A binder for the bacterial protein MazF, a transcriptional modulator of the MazE/toxin system, has to cover greasy side chains without stranding the charged and polar groups among them. The site mixes leucines, phenylalanines and a tryptophan with lysines, an arginine and exposed backbone. Nonpolar surface is favorable to bury, but a polar group that gives up water needs a new partner.

Target sequence: MKKLTVTYKQFDVVVVPFPFTDSSATKKRPALIISDATTFNRSIKKSVMAMITTVSHSPWALDVPITDLSSAGLKAKSIIRMKLFTLDDALVIKKIGKLATSDRDKIQKSLQQLFNL

Starting minibinder, 78 residues: SEREERMKKLRKKIDMLVDLAMEDVGGSKDAVRRMREAEQEFFDFIENNPKASRREIVQAFFRFLDKMSEVWKEEKSQ

Every structure and outcome here is computed, and none is confirmed by experiment.

The binder first meets the target through two helices. On helix 1, L17 rests against target L114, L20 lies on target W60, and D24 forms a salt bridge with target K83. On helix 3, F61 and L65 cover target F115 and L84, while D66 pairs with target K46. Each trial alters the best binder so far, called the parent sequence.

Trial 1 combines D24E and S69M, and predicted binding is reduced. Glutamate keeps the charge that pairs with target K83 but carries it farther out, while methionine lacks the hydroxyl that can bond to the backbone of target T86. The variant cannot be placed reliably on the target, so either swap may be responsible.

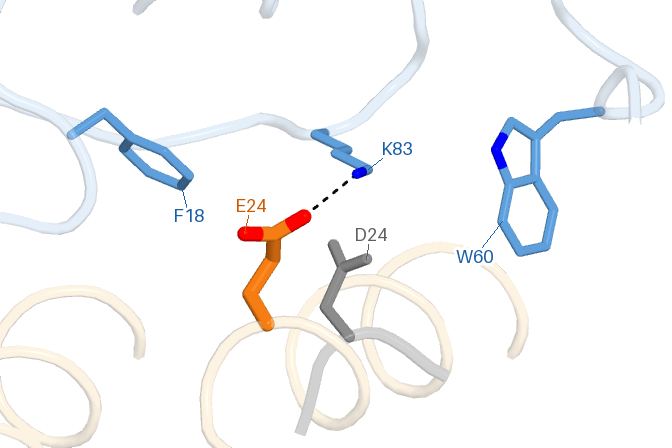
D24E near target F18, W60 and K83, with the old side chain gray, the new one orange and target residues blue. Each close-up shows one of several predicted models, with close polar atoms joined by dashes; the text goes by what most predictions agree on, which may be fewer bonds.

Trial 2, M16E with S69G, also reduces predicted binding. In the parent sequence, M16 only grazes target A61. Glutamate brings a charge there, and glycine both removes the serine hydroxyl and tends to loosen a helix. These are plausible costs, though the variant's binding geometry is uncertain.

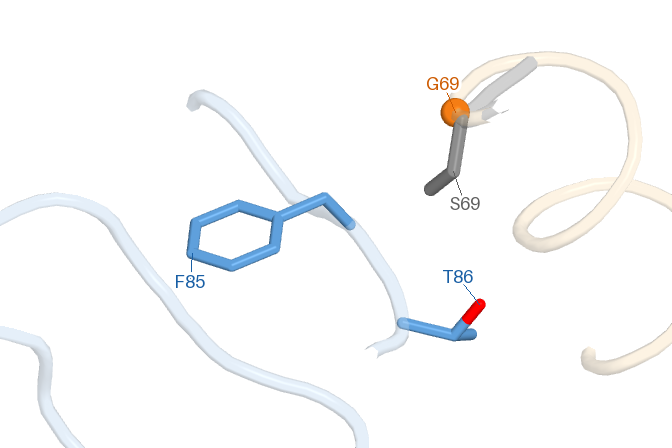
S69G overlaid on the earlier pose, beside target F85 and T86.

With A21V and I57V in trial 3, predicted binding is again reduced. Binder A21 has no consistent target partner, whereas I57 leans on target L117. Valine shortens that contacting side chain and is a poorer helix former than alanine, but no dependable pose supports either explanation.

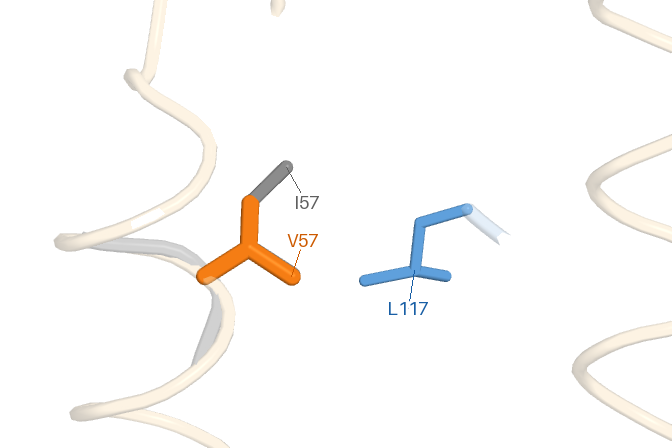
I57V overlaid on the earlier pose, beside target L117.

Trial 4 makes the swaps E23S and K76R, leaving predicted binding essentially unchanged. Binder E23 has no regular contact at this stage, and K76 lies against target P19 and T21. Arginine preserves a long, positive side chain, which may explain the tolerance, although its placement is unresolved.

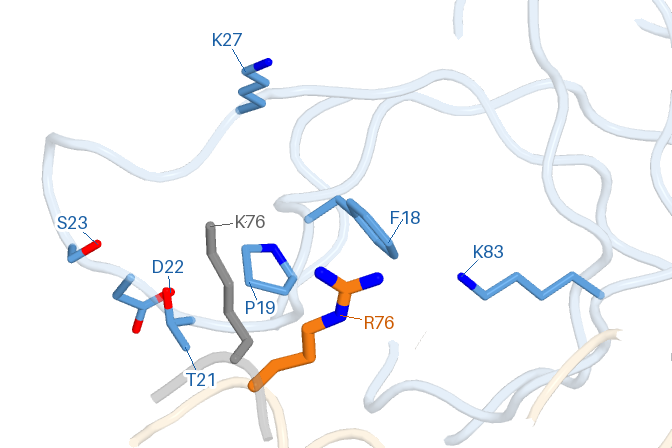
K76R with target residues including F18, P19, T21 and D22.

W72Q alone, in trial 5, leaves predicted binding about the same. The tryptophan lies against target F20 and K83, so losing its large ring might be expected to matter. With no reliable pose for the variant, the contacts do not explain the result. The starting design remains the parent sequence.

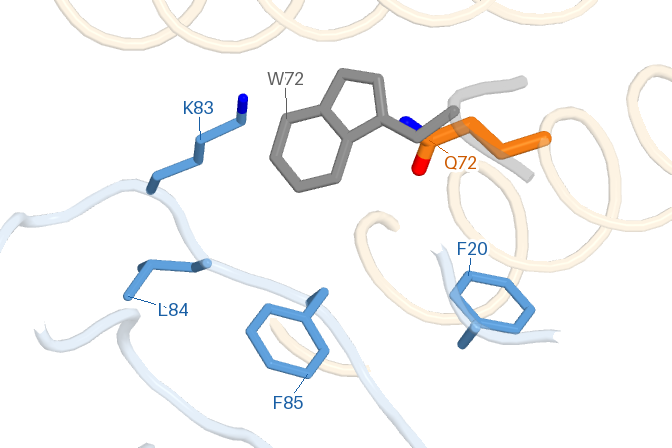
W72Q among target F20, K83, L84 and F85.

Trial 6 pairs M16Y with K76L, and predicted binding is greatly improved. Where methionine only brushes target A61, tyrosine hydrogen bonds to that residue's backbone and nestles against target A61, L62, M82 and L114. Its ring and hydroxyl suit a surface that is both greasy and polar. Leucine at binder position 76 exchanges lysine's contacts with target P19 and T21 for the more nonpolar pair F18 and P19.

Neighbors engage as well: binder L17 reaches target L84, binder L20 reaches target M82, and binder E23 hydrogen bonds to target W60, although binder F62 leaves target S35. The credit cannot be divided between the swaps, and both enter the parent sequence.

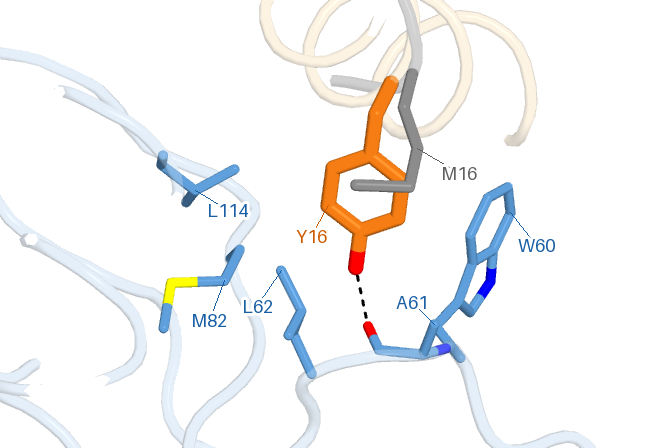
M16Y among target W60, A61, L62, M82 and L114.

In trial 7, V58L improves predicted binding. Valine has no lasting target contact, and leucine only skims target L117. The benefit may be indirect, since binder F61 now also meets target L117 and binder S69 gains a hydrogen bond to target T86. Leucine's greater preference for helices could help settle helix 3. The swap is carried forward.

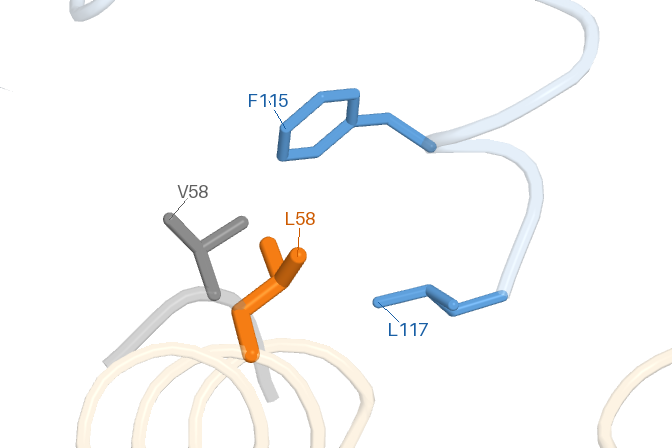
V58L near target F115 and L117.

Trial 8 introduces L17M and E23G, and predicted binding is sharply reduced. In the parent sequence, L17 sits against target L84 and L114, while E23 hydrogen bonds to target W60 and forms a salt bridge with target K83. Methionine is more flexible than leucine, and glycine removes the carboxylate altogether. Either could be costly, but the variant has no well-defined pose.

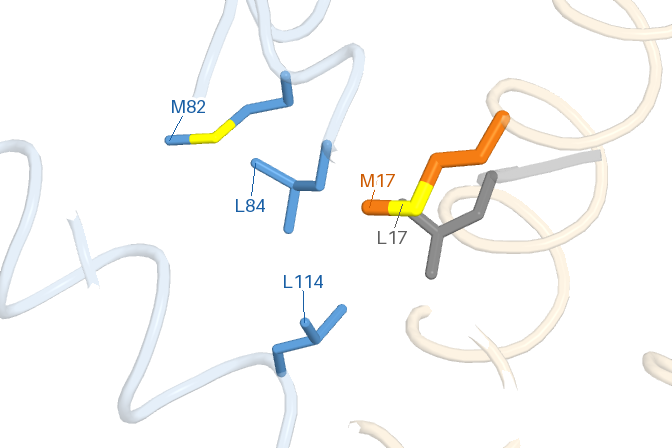
L17M near target M82, L84 and L114.

L20F and S69Q, in trial 9, greatly reduce predicted binding. Binder L20 fits among target W60, R81, M82 and K83, and binder S69 lies close against target F85 and T86. Both replacements are larger, so crowding is a reasonable inference, though no trustworthy pose shows it.

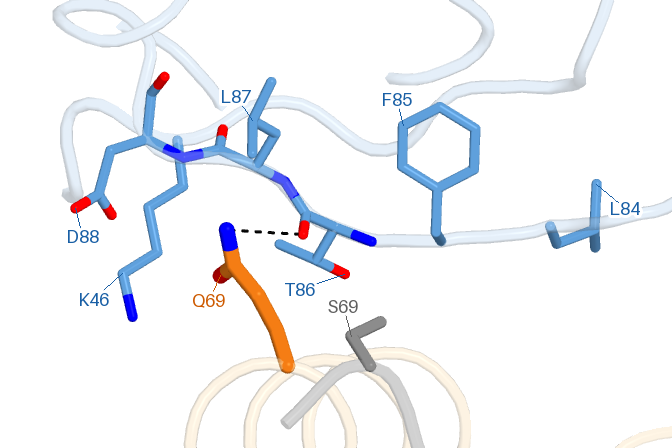
S69Q beside target K46 and the stretch from L84 to D88.

Trial 10 tests L10Y alone, and predicted binding is reduced. Both side chains rest on target L117, so the contacts offer no clear reason. The added ring and hydroxyl find no new target partner here.

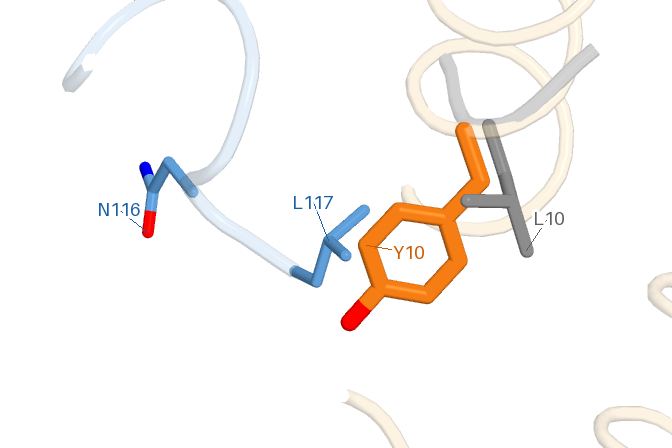
L10Y beside target N116 and L117.

The single swap L20K in trial 11 brings a large reduction in predicted binding. Lysine retains contact with target W60 but loses target R81, M82 and K83. The binder shifts, separating its Y16 from target L62 and its L17 from target L84, and new contacts elsewhere do not compensate. Leucine can lie along the hydrocarbon stems of arginine and lysine, whereas another positive charge is probably repelled by their tips.

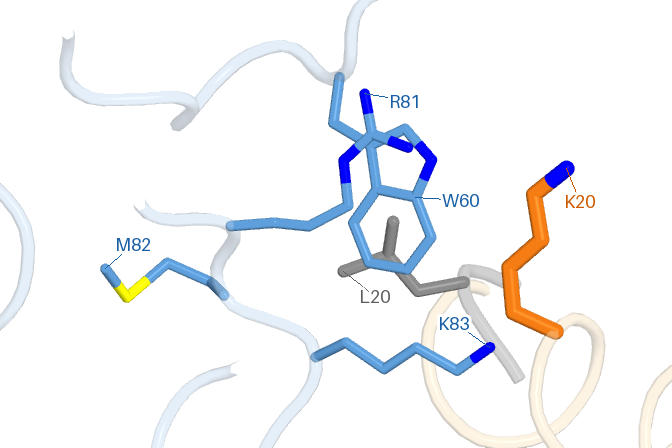
L20K among target W60, R81, M82 and K83.

Trial 12 combines L20V and S77D, which reduce predicted binding. Valine still meets target W60, R81 and K83 but falls short of M82, and aspartate loses serine's faint contact with target P19 and T21. Binder F61 also parts from target L117. Position 20 may need leucine's reach as well as its nonpolar character, although S77D could share the cost.

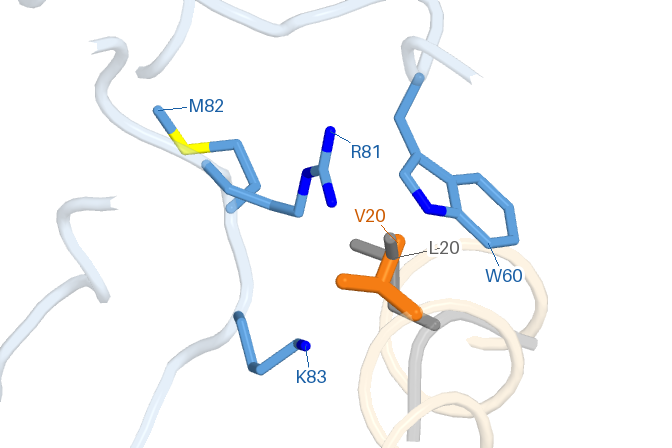
L20V with target W60, R81, M82 and K83.

With L17Y and K73S in trial 13, predicted binding is strongly reduced. Tyrosine puts a bulky, polar-tipped ring where leucine meets target L84 and L114, and serine removes the long chain that lies on target F20. Poor fit or lost packing could account for this, but the bound arrangement is uncertain.

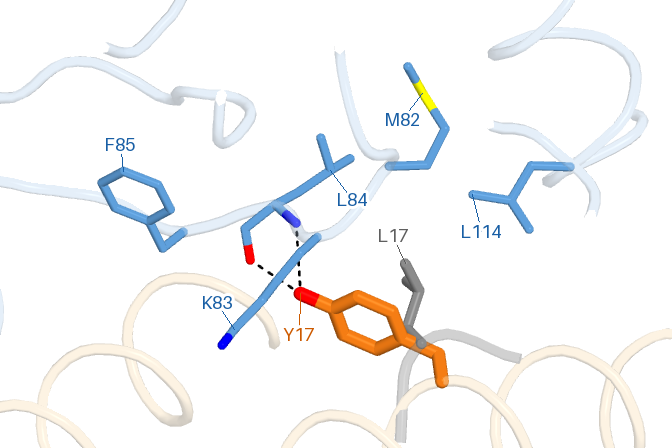
L17Y near target M82, K83, L84, F85 and L114.

Trial 14, I57Y with L76Q, greatly reduces predicted binding. Tyrosine keeps isoleucine's contact with target L117, but glutamine only grazes target P19 where leucine covers both F18 and P19. The binder moves, and its Y16 and L17 lose target L62 and L84, respectively. Extra bulk at position 57 or polarity at position 76 may drive the shift.

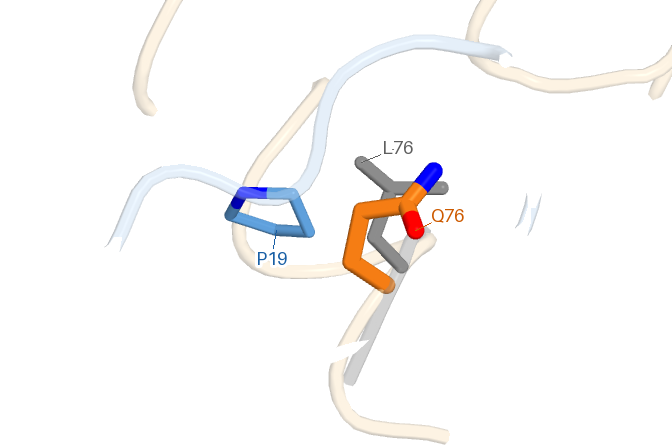
L76Q near target P19, with the earlier binder overlaid on the variant's pose.

In trial 15 the swaps are K73L and L76K, and predicted binding is steeply reduced. The binder's composition is the same, but its charge moves from the position facing target F20 to the one facing target F18 and P19. A preference for leucine at position 76 would fit trials 6 and 14, though no trial isolates it and this variant's pose is unreliable.

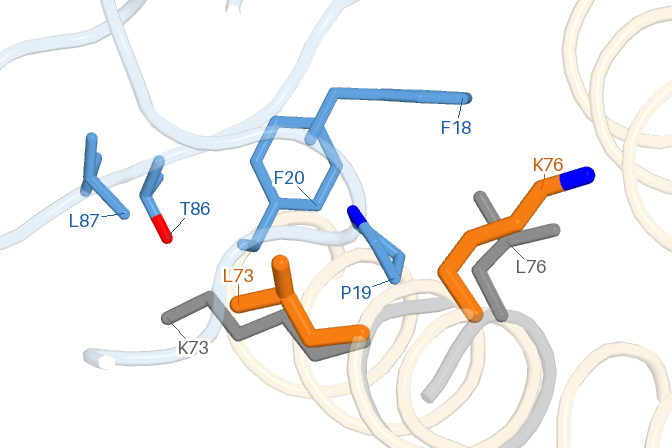
L76K and K73L overlaid on the earlier pose, near target F18, P19, F20, T86 and L87.

Trial 16 joins S69T with K73F, and predicted binding is improved. Threonine keeps serine's contact with target F85 and its bond to the backbone of target T86, though the other hydrogen bond to T86 disappears. Phenylalanine gives up lysine's contact with target F20 and only lightly touches target P19 and L87. The gain may lie elsewhere, as binder K13, L65 and W72 pick up packing against target Q113, V48 and F18, respectively. Both swaps are kept, with their separate effects unknown.

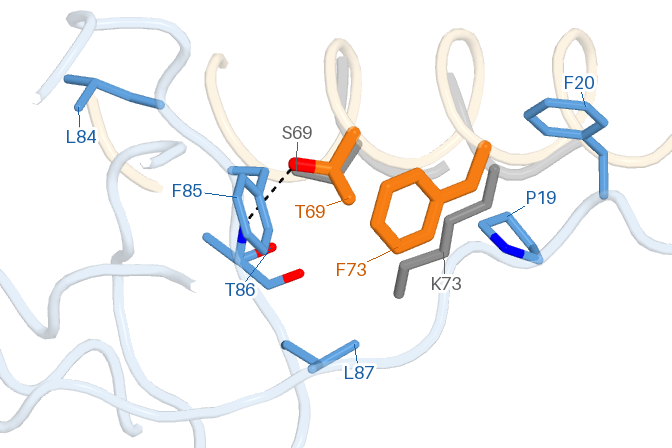
S69T and K73F near target P19, F20 and the stretch from L84 to L87.

The best design overall carries M16Y, V58L, S69T, K73F and K76L. Its modelled interface is confident, and its predicted binding is greatly improved over the start.

Final sequence: SEREERMKKLRKKIDYLVDLAMEDVGGSKDAVRRMREAEQEFFDFIENNPKASRREILQAFFRFLDKMTEVWFEELSQ

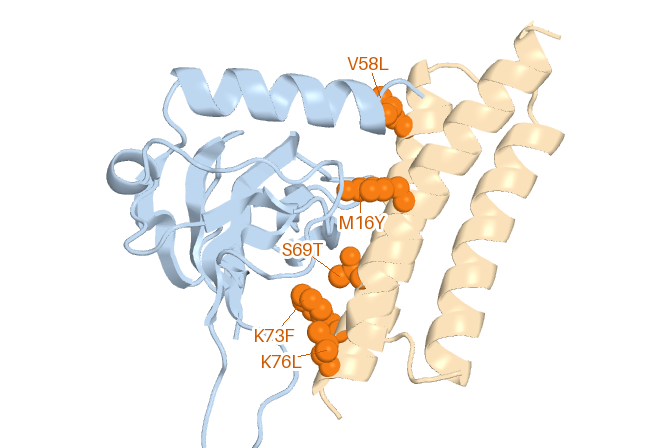
The whole final complex, with the target pale blue, the binder pale orange and side chains that differ from the start as orange spheres.

The predictions favor a binder with closely fitted nonpolar side chains bordered by polar partners. On helix 1, that means leucine at 17 against target L84 and L114, and leucine at 20 among target W60, R81, M82 and K83. Tyrosine suits position 16, where it finally lies on target W60 and L62 and bonds to the L62 backbone. Acidic residues at 23 and 24 answer the positive patch of target R81 and K83.

On helix 3, the favored design keeps F61, F62 and L65 over target F115, V48 and L84, with D66 paired to target K46. It has leucine at 58, a small hydroxyl-bearing residue at 69 for the backbone of target T86, and nonpolar residues at 73 and 76 near the target's F18 to F20 loop. The clearest things to avoid are lysine at binder position 20 and tyrosine at 10. Less directly, the paired swaps argue against resizing L20, replacing L17, removing the hydroxyl at 69 or making position 76 polar.